Q: The target is a peptidase S24/S26A/S26B/S26C domain-containing protein from an unclassified Acidiphilium, possibly just one domain of it.

Target sequence: MEGPIDLSEILDLRRPSRYPVRVAGDALARRGILSGDILIADAATPPAPGKVAVVMLAGDVLVAQLAWRNGQWQLLSGRAGTEPVPVEGDDAEIWAIITGLVRTQV

Starting nanobody: EVQLVESGGGLVQPGGSLRLSCAASGVTSGDFAMGWFRQAPGKGREFVATHFAPGNYVRTNYADSVKGRFTISRDNAGNSVYLQMNSLRAEDTAVYYCLFNPSGILRTGGGDTYWGQGTQVTVSS

Structure prediction before any mutation:
Amino acid sequence: MEGPIDLSEILDLRRPSRYPVRVAGDALARRGILSGDILIADAATPPAPGKVAVVMLAGDVLVAQLAWRNGQWQLLSGRAGTEPVPVEGDDAEIWAIITGLVRTQV
Amino acid sequence: EVQLVESGGGLVQPGGSLRLSCAASGVTSGDFAMGWFRQAPGKGREFVATHFAPGNYVRTNYADSVKGRFTISRDNAGNSVYLQMNSLRAEDTAVYYCLFNPSGILRTGGGDTYWGQGTQVTVSS
């Protein structure tokens, strides 16, 4: 029989590379991520296509979905009609991968 | 209101050193990312360094042009960031801007980074 649910254990928050962040904006709503959600980011998780990532891009730090195209990472916007943004140059870096989501406002 | 105050700029000879400071106020807690960009006359802003420190994890990143010469660090409270600049060259001449991205909130569309007013660094013999 499993004991009480322990969110810190389930979200593996004891890892020093994991941290919570809150989301603003709805561009990832089709990915199931809503404004006000708490995401669990892990700076040690390798990027993979389709994952949601924390990315630094030209001084801006944002959360976006990754794609792998033409030998480079690209950021997918959830907004219609926007072009994918390449993660290229020394002013762009994938900092962390989202590994969990907590929604307290249902 | 987040406010960023840079200091430590000035005139220095090639090969010299400067230490820039940036203090953030109006923030709740440290402190997801702080860093530096620079802008030379007639150019766009150029990335210099970031200090990304979520929880107990620390990652720094540097532009290739400054690796090995510049070191970014933060104070224990996480509200100030420093840029130690060694072996300065004429091409390092620029206005240096502090940046701050609050650790508690990320936008899906970007645009949450706060910028300081800048401090001038001039490397001239």

Where do they meet?

A: The nanobody's CDR3 loop pairs with the target's backbone at R22 and A24, beside hydrophobic V21, V54 and V61. CDR1 and CDR2 cover target Y19 and W95, while the framework reaches G59, D90 and E93. Numbering is sequential along each chain. All structures and outcomes here are computed predictions, not measurements.

Q: The first step swaps L to F at position 106 and G to P at 111, both in CDR3. What happens?

A: Predicted affinity decreases, and the binder cannot be placed reliably. Its L106 sits against target V21, V54 and V61 and bonds to the backbone of R22 and A24. A ring may be too bulky there, or proline may distort the loop.

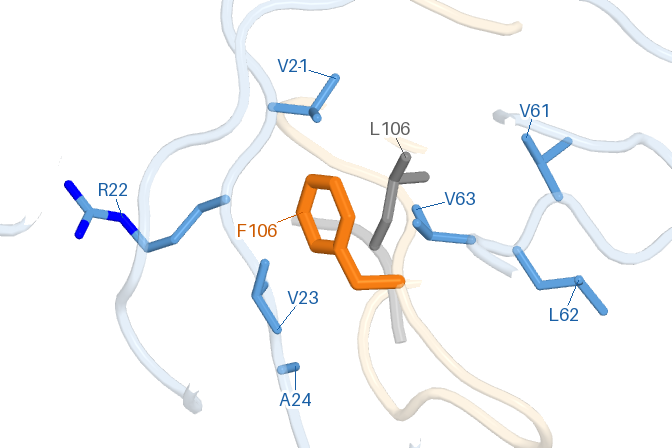
L to F at 106 near target V21, V61 and V63, with the old side chain gray, the new orange and target residues blue. These views use one predicted model apiece and draw its polar contacts as dashes; the description keeps to bonds found in a majority of the models.

Q: And N to I at position 101, in CDR3?

A: Predicted affinity increases, making this the baseline. Isoleucine keeps asparagine's contact with target V61 and adds W95. A nonpolar side chain probably suits these neighbors enough to outweigh hydrogen bonds lost to target V63 and D60.

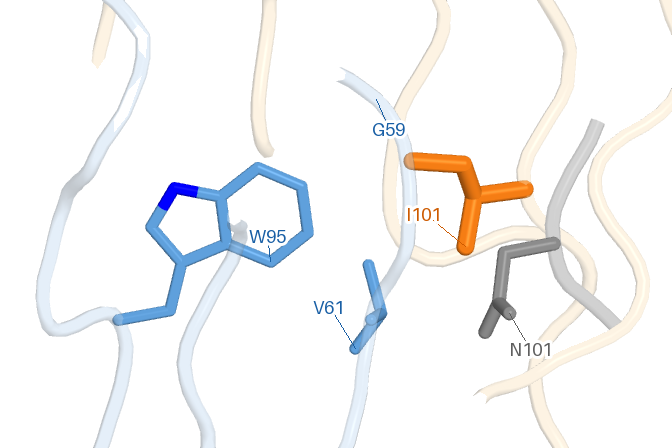
N to I at 101, with target G59, V61 and W95.

Q: What about F to G at position 52 in CDR2, with G to H at 110 in CDR3?

A: Predicted affinity decreases sharply, leaving no dependable binding arrangement. Glycine removes the ring resting on target W95, while histidine may crowd target D60, V61 and L62, which G110 only grazes. Either could be responsible.

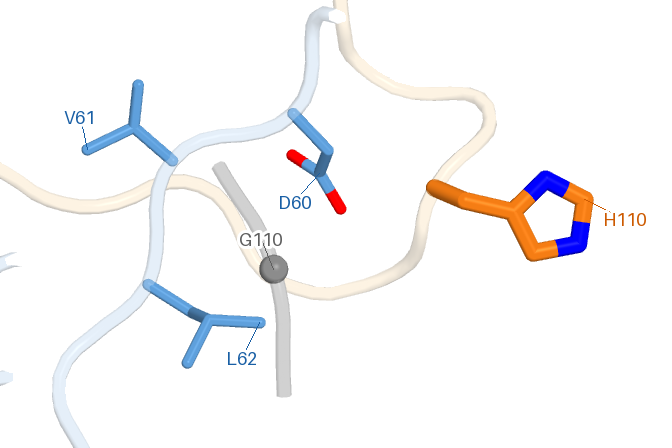
G to H at 110, with the variant laid onto the earlier pose, near target D60, V61 and L62.

Q: T to D at position 108, in CDR3?

A: This becomes the baseline, as predicted affinity increases. Aspartate keeps threonine's hydrogen bonds to the target backbone at A24 and A27, adds one at D26 and forms a salt bridge with R79. These gains apparently outweigh losing contact with target L28 and approaching the negative D26.

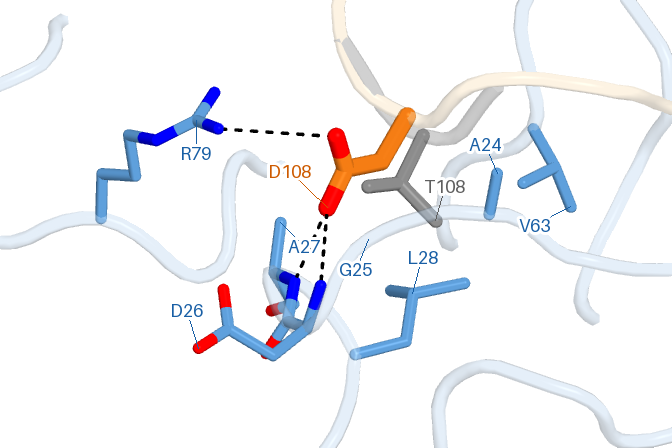
T to D at 108, with target A24, D26, A27 and R79.

Q: D to T at position 31 in CDR1, with L to I at 106?

A: Predicted affinity increases, and both are carried forward. Binder I106 retains leucine's contacts and also reaches target L62 and V63, suggesting a snugger hydrophobic fit. Neither residue at 31 touches the target consistently, but the swaps come together, so credit cannot be assigned.

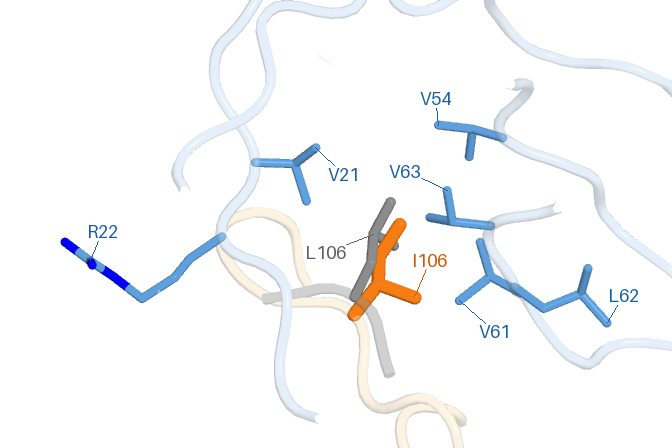
L to I at 106, with target V21, V54, V61, L62 and V63.

Q: P to I at position 54, in CDR2?

A: Predicted affinity is essentially unchanged, so proline stays. Both residues lie against target Y19, and either nonpolar side chain seems adequate.

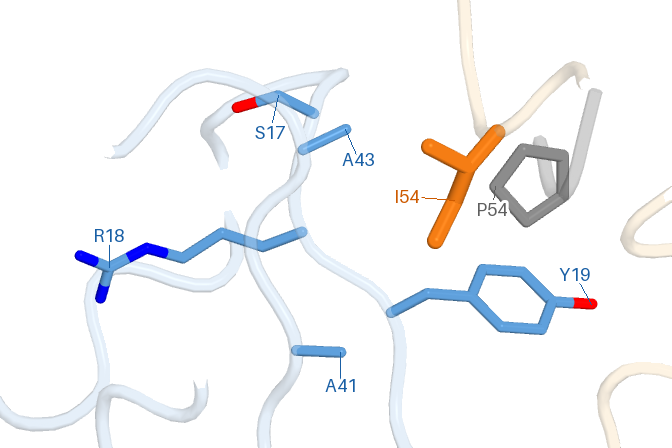
P to I at 54, with target S17, Y19 and A43.

Q: F to R at position 52?

A: Predicted affinity holds level, and the baseline stands. Arginine loses target Y19 but stays against W95, bonds to its backbone and forms a salt bridge with E93. Binder R59 loses its own bond to W95, so the changes may cancel.

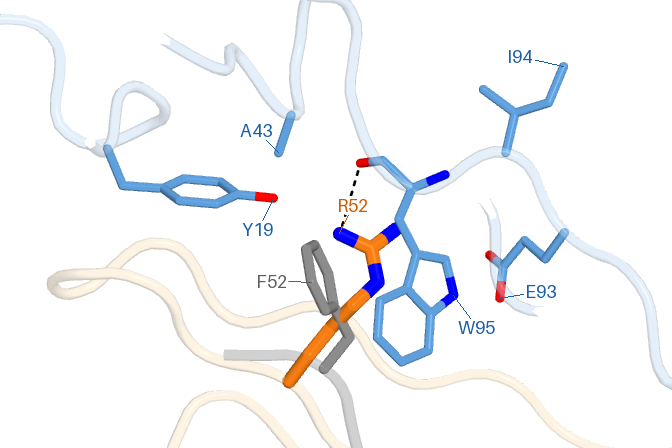
F to R at 52, with target Y19, E93 and W95.

Q: I to V at position 105, in CDR3?

A: There is no clear change in predicted affinity, so isoleucine remains. The shorter valine only brushes target R22 and A24, suggesting that isoleucine's closer contact contributes little.

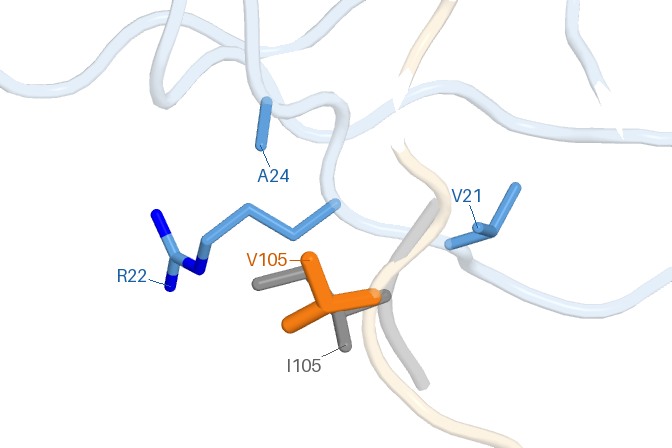
I to V at 105, with target V21, R22 and A24.

Q: G to D at position 104, next door?

A: Predicted affinity stays about the same, and glycine is kept. Both residues pair with target R22 through backbone atoms, which probably explains the tolerance.

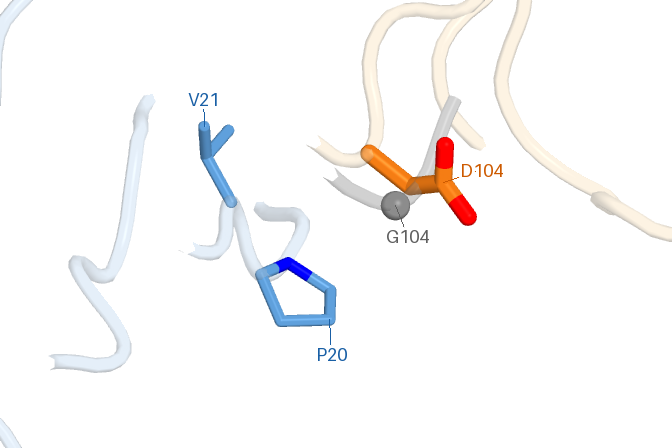
G to D at 104, with target P20 and V21.

Q: R to Y at position 59 in CDR2, with L to I at 99 in CDR3?

A: A large decrease in predicted affinity follows, and both are dropped. Binder R59 has a salt bridge with target E93 and bonds to the backbone of A43 and W95; neutral tyrosine keeps none of these. That is a plausible cause, though the swap at 99 may contribute: it hardly touches target G59 either way, but binder W115 loses its contact there.

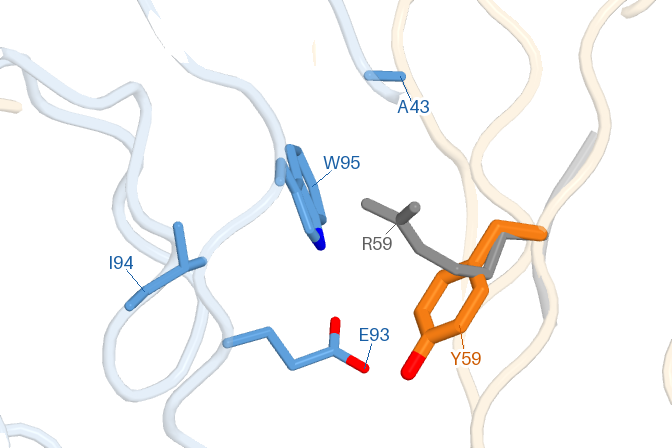
R to Y at 59, with target A43, E93 and W95.

Q: R to I at position 59, with I to Q at 105?

A: Predicted affinity decreases, so the baseline holds. Isoleucine cannot make arginine's salt bridge or side-chain hydrogen bonds, and binder Q105 touches target A24 but not R22. Losing R59 is again the likelier cause, though it is not isolated.

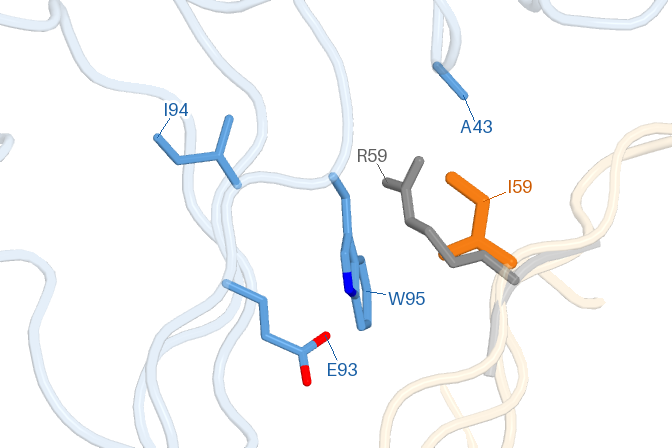
R to I at 59, with target A43, E93 and W95.

Q: F to R at position 52, with R to Y at 107 in CDR3?

A: Predicted affinity hardly moves, and neither is adopted. Binder R52 again trades target Y19 for polar bonds to E93 and W95. Tyrosine rests against target A24 as arginine does, so the charge at 107 appears dispensable.

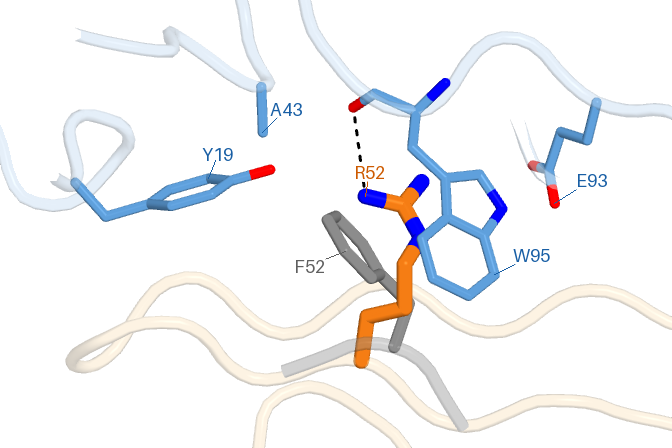
F to R at 52, with target Y19, A43, E93 and W95.

Q: F to R at position 52, with S to L at 103 in CDR3?

A: Predicted affinity increases, and the pair enters the baseline. Binder S103 has no lasting contact, whereas leucine reaches target Y19, V61 and W95. Binder R52 holds W95, here without the salt bridge. Since that swap alone makes no difference, leucine filling a hydrophobic gap probably brings the gain.

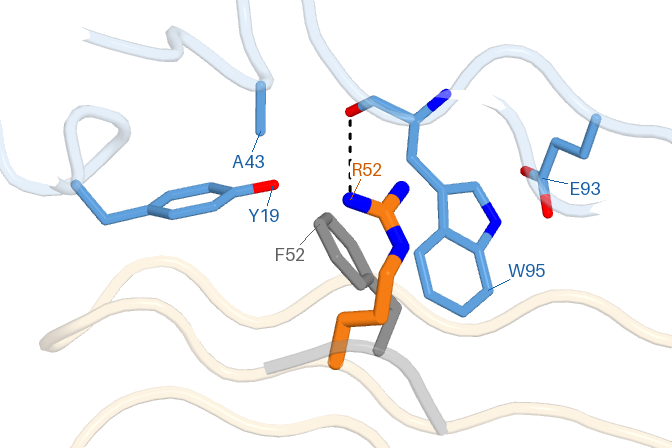
F to R at 52, with target Y19, A43, E93 and W95.

Q: F to Y at position 32 in CDR1, with G to A at 111?

A: Predicted affinity is much as before, so both are left out. Neither ring at 32 engages the target steadily in this setting. Binder A111 gains contact and a backbone bond with target V61, but binder L103 loses V61, perhaps offsetting this.

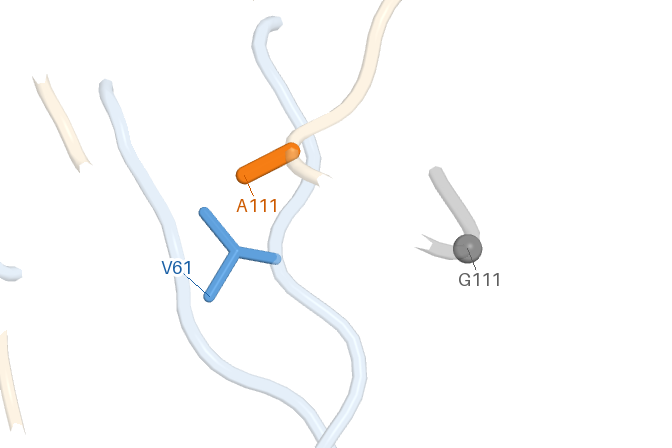
G to A at 111, with the old binder laid onto the new pose, near target V61.

Q: P to I at position 54, on this baseline?

A: Predicted affinity shows no real shift, and proline stays. Isoleucine touches target S17 as well as Y19, but CDR3 loses contacts with target A24, V54 and V61, possibly balancing the gain.

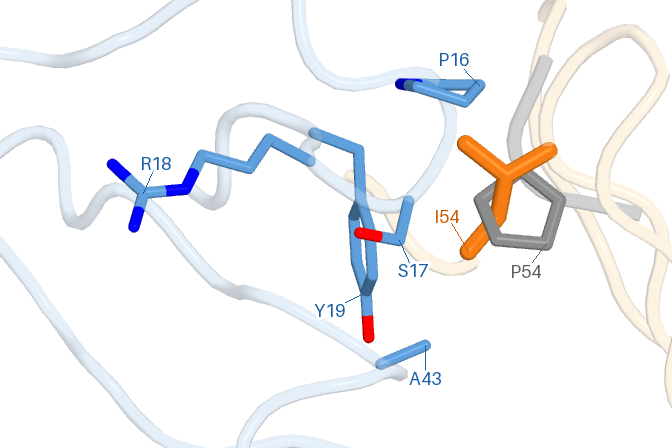
P to I at 54, with target P16, S17 and Y19.

Q: A to G at position 33 in CDR1, with Y to R at 57 in CDR2?

A: Predicted affinity decreases, and both are discarded. Binder A33 touches target W95, and Y57 lies across target P16, S17, A43 and A44. Neither replacement keeps a steady contact, so either loss could matter.

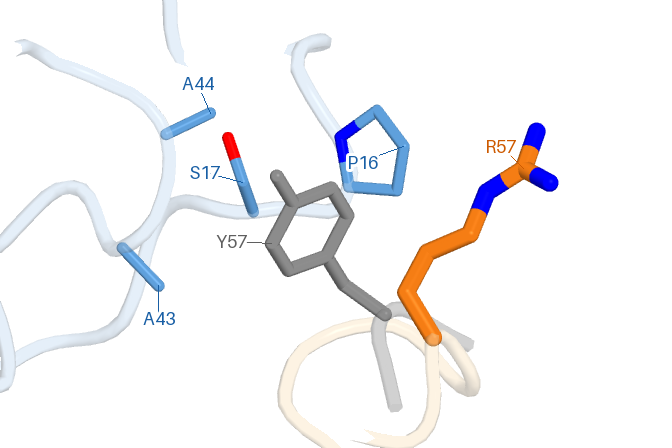
Y to R at 57, with target P16, S17, A43 and A44.

Q: Which design is best overall?

A: The one carrying T31, R52, I101, L103, I106 and D108. Its predicted affinity is far above the start's, and its interface is modelled confidently.

Final sequence: EVQLVESGGGLVQPGGSLRLSCAASGVTSGTFAMGWFRQAPGKGREFVATHRAPGNYVRTNYADSVKGRFTISRDNAGNSVYLQMNSLRAEDTAVYYCLFIPLGIIRDGGGDTYWGQGTQVTVSS

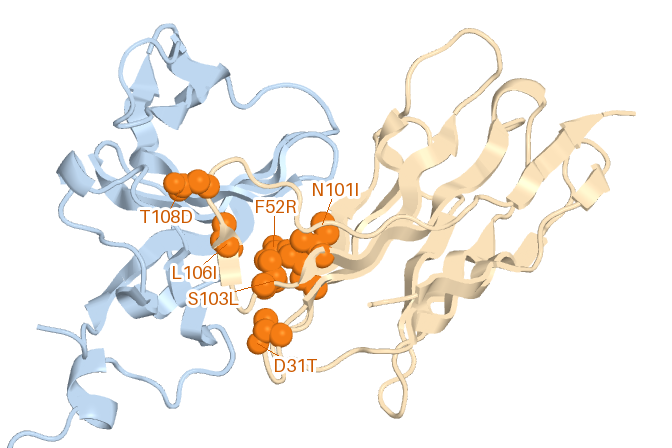
The whole final complex, with the target pale blue, the binder pale orange and side chains differing from the start as orange spheres.

Q: What does this target want from a binder?

A: The predictions favor aliphatic side chains in CDR3: I101 and L103 against the target's V61 and W95, and I106 among its V21, V54 and V63. They also favor backbone pairing with target R22 and A24, and an aspartate at binder position 108 facing target R79. Position 52 takes phenylalanine or arginine against target W95, while 54, 104, 105 and 107 show some tolerance.

The predicted decreases all come from paired swaps, so the cautions are tentative. Keep binder A33, Y57 and R59, although R59 has no steady contact in the final model. Avoid glycine at 52, a ring at 106, histidine at 110 and proline at 111.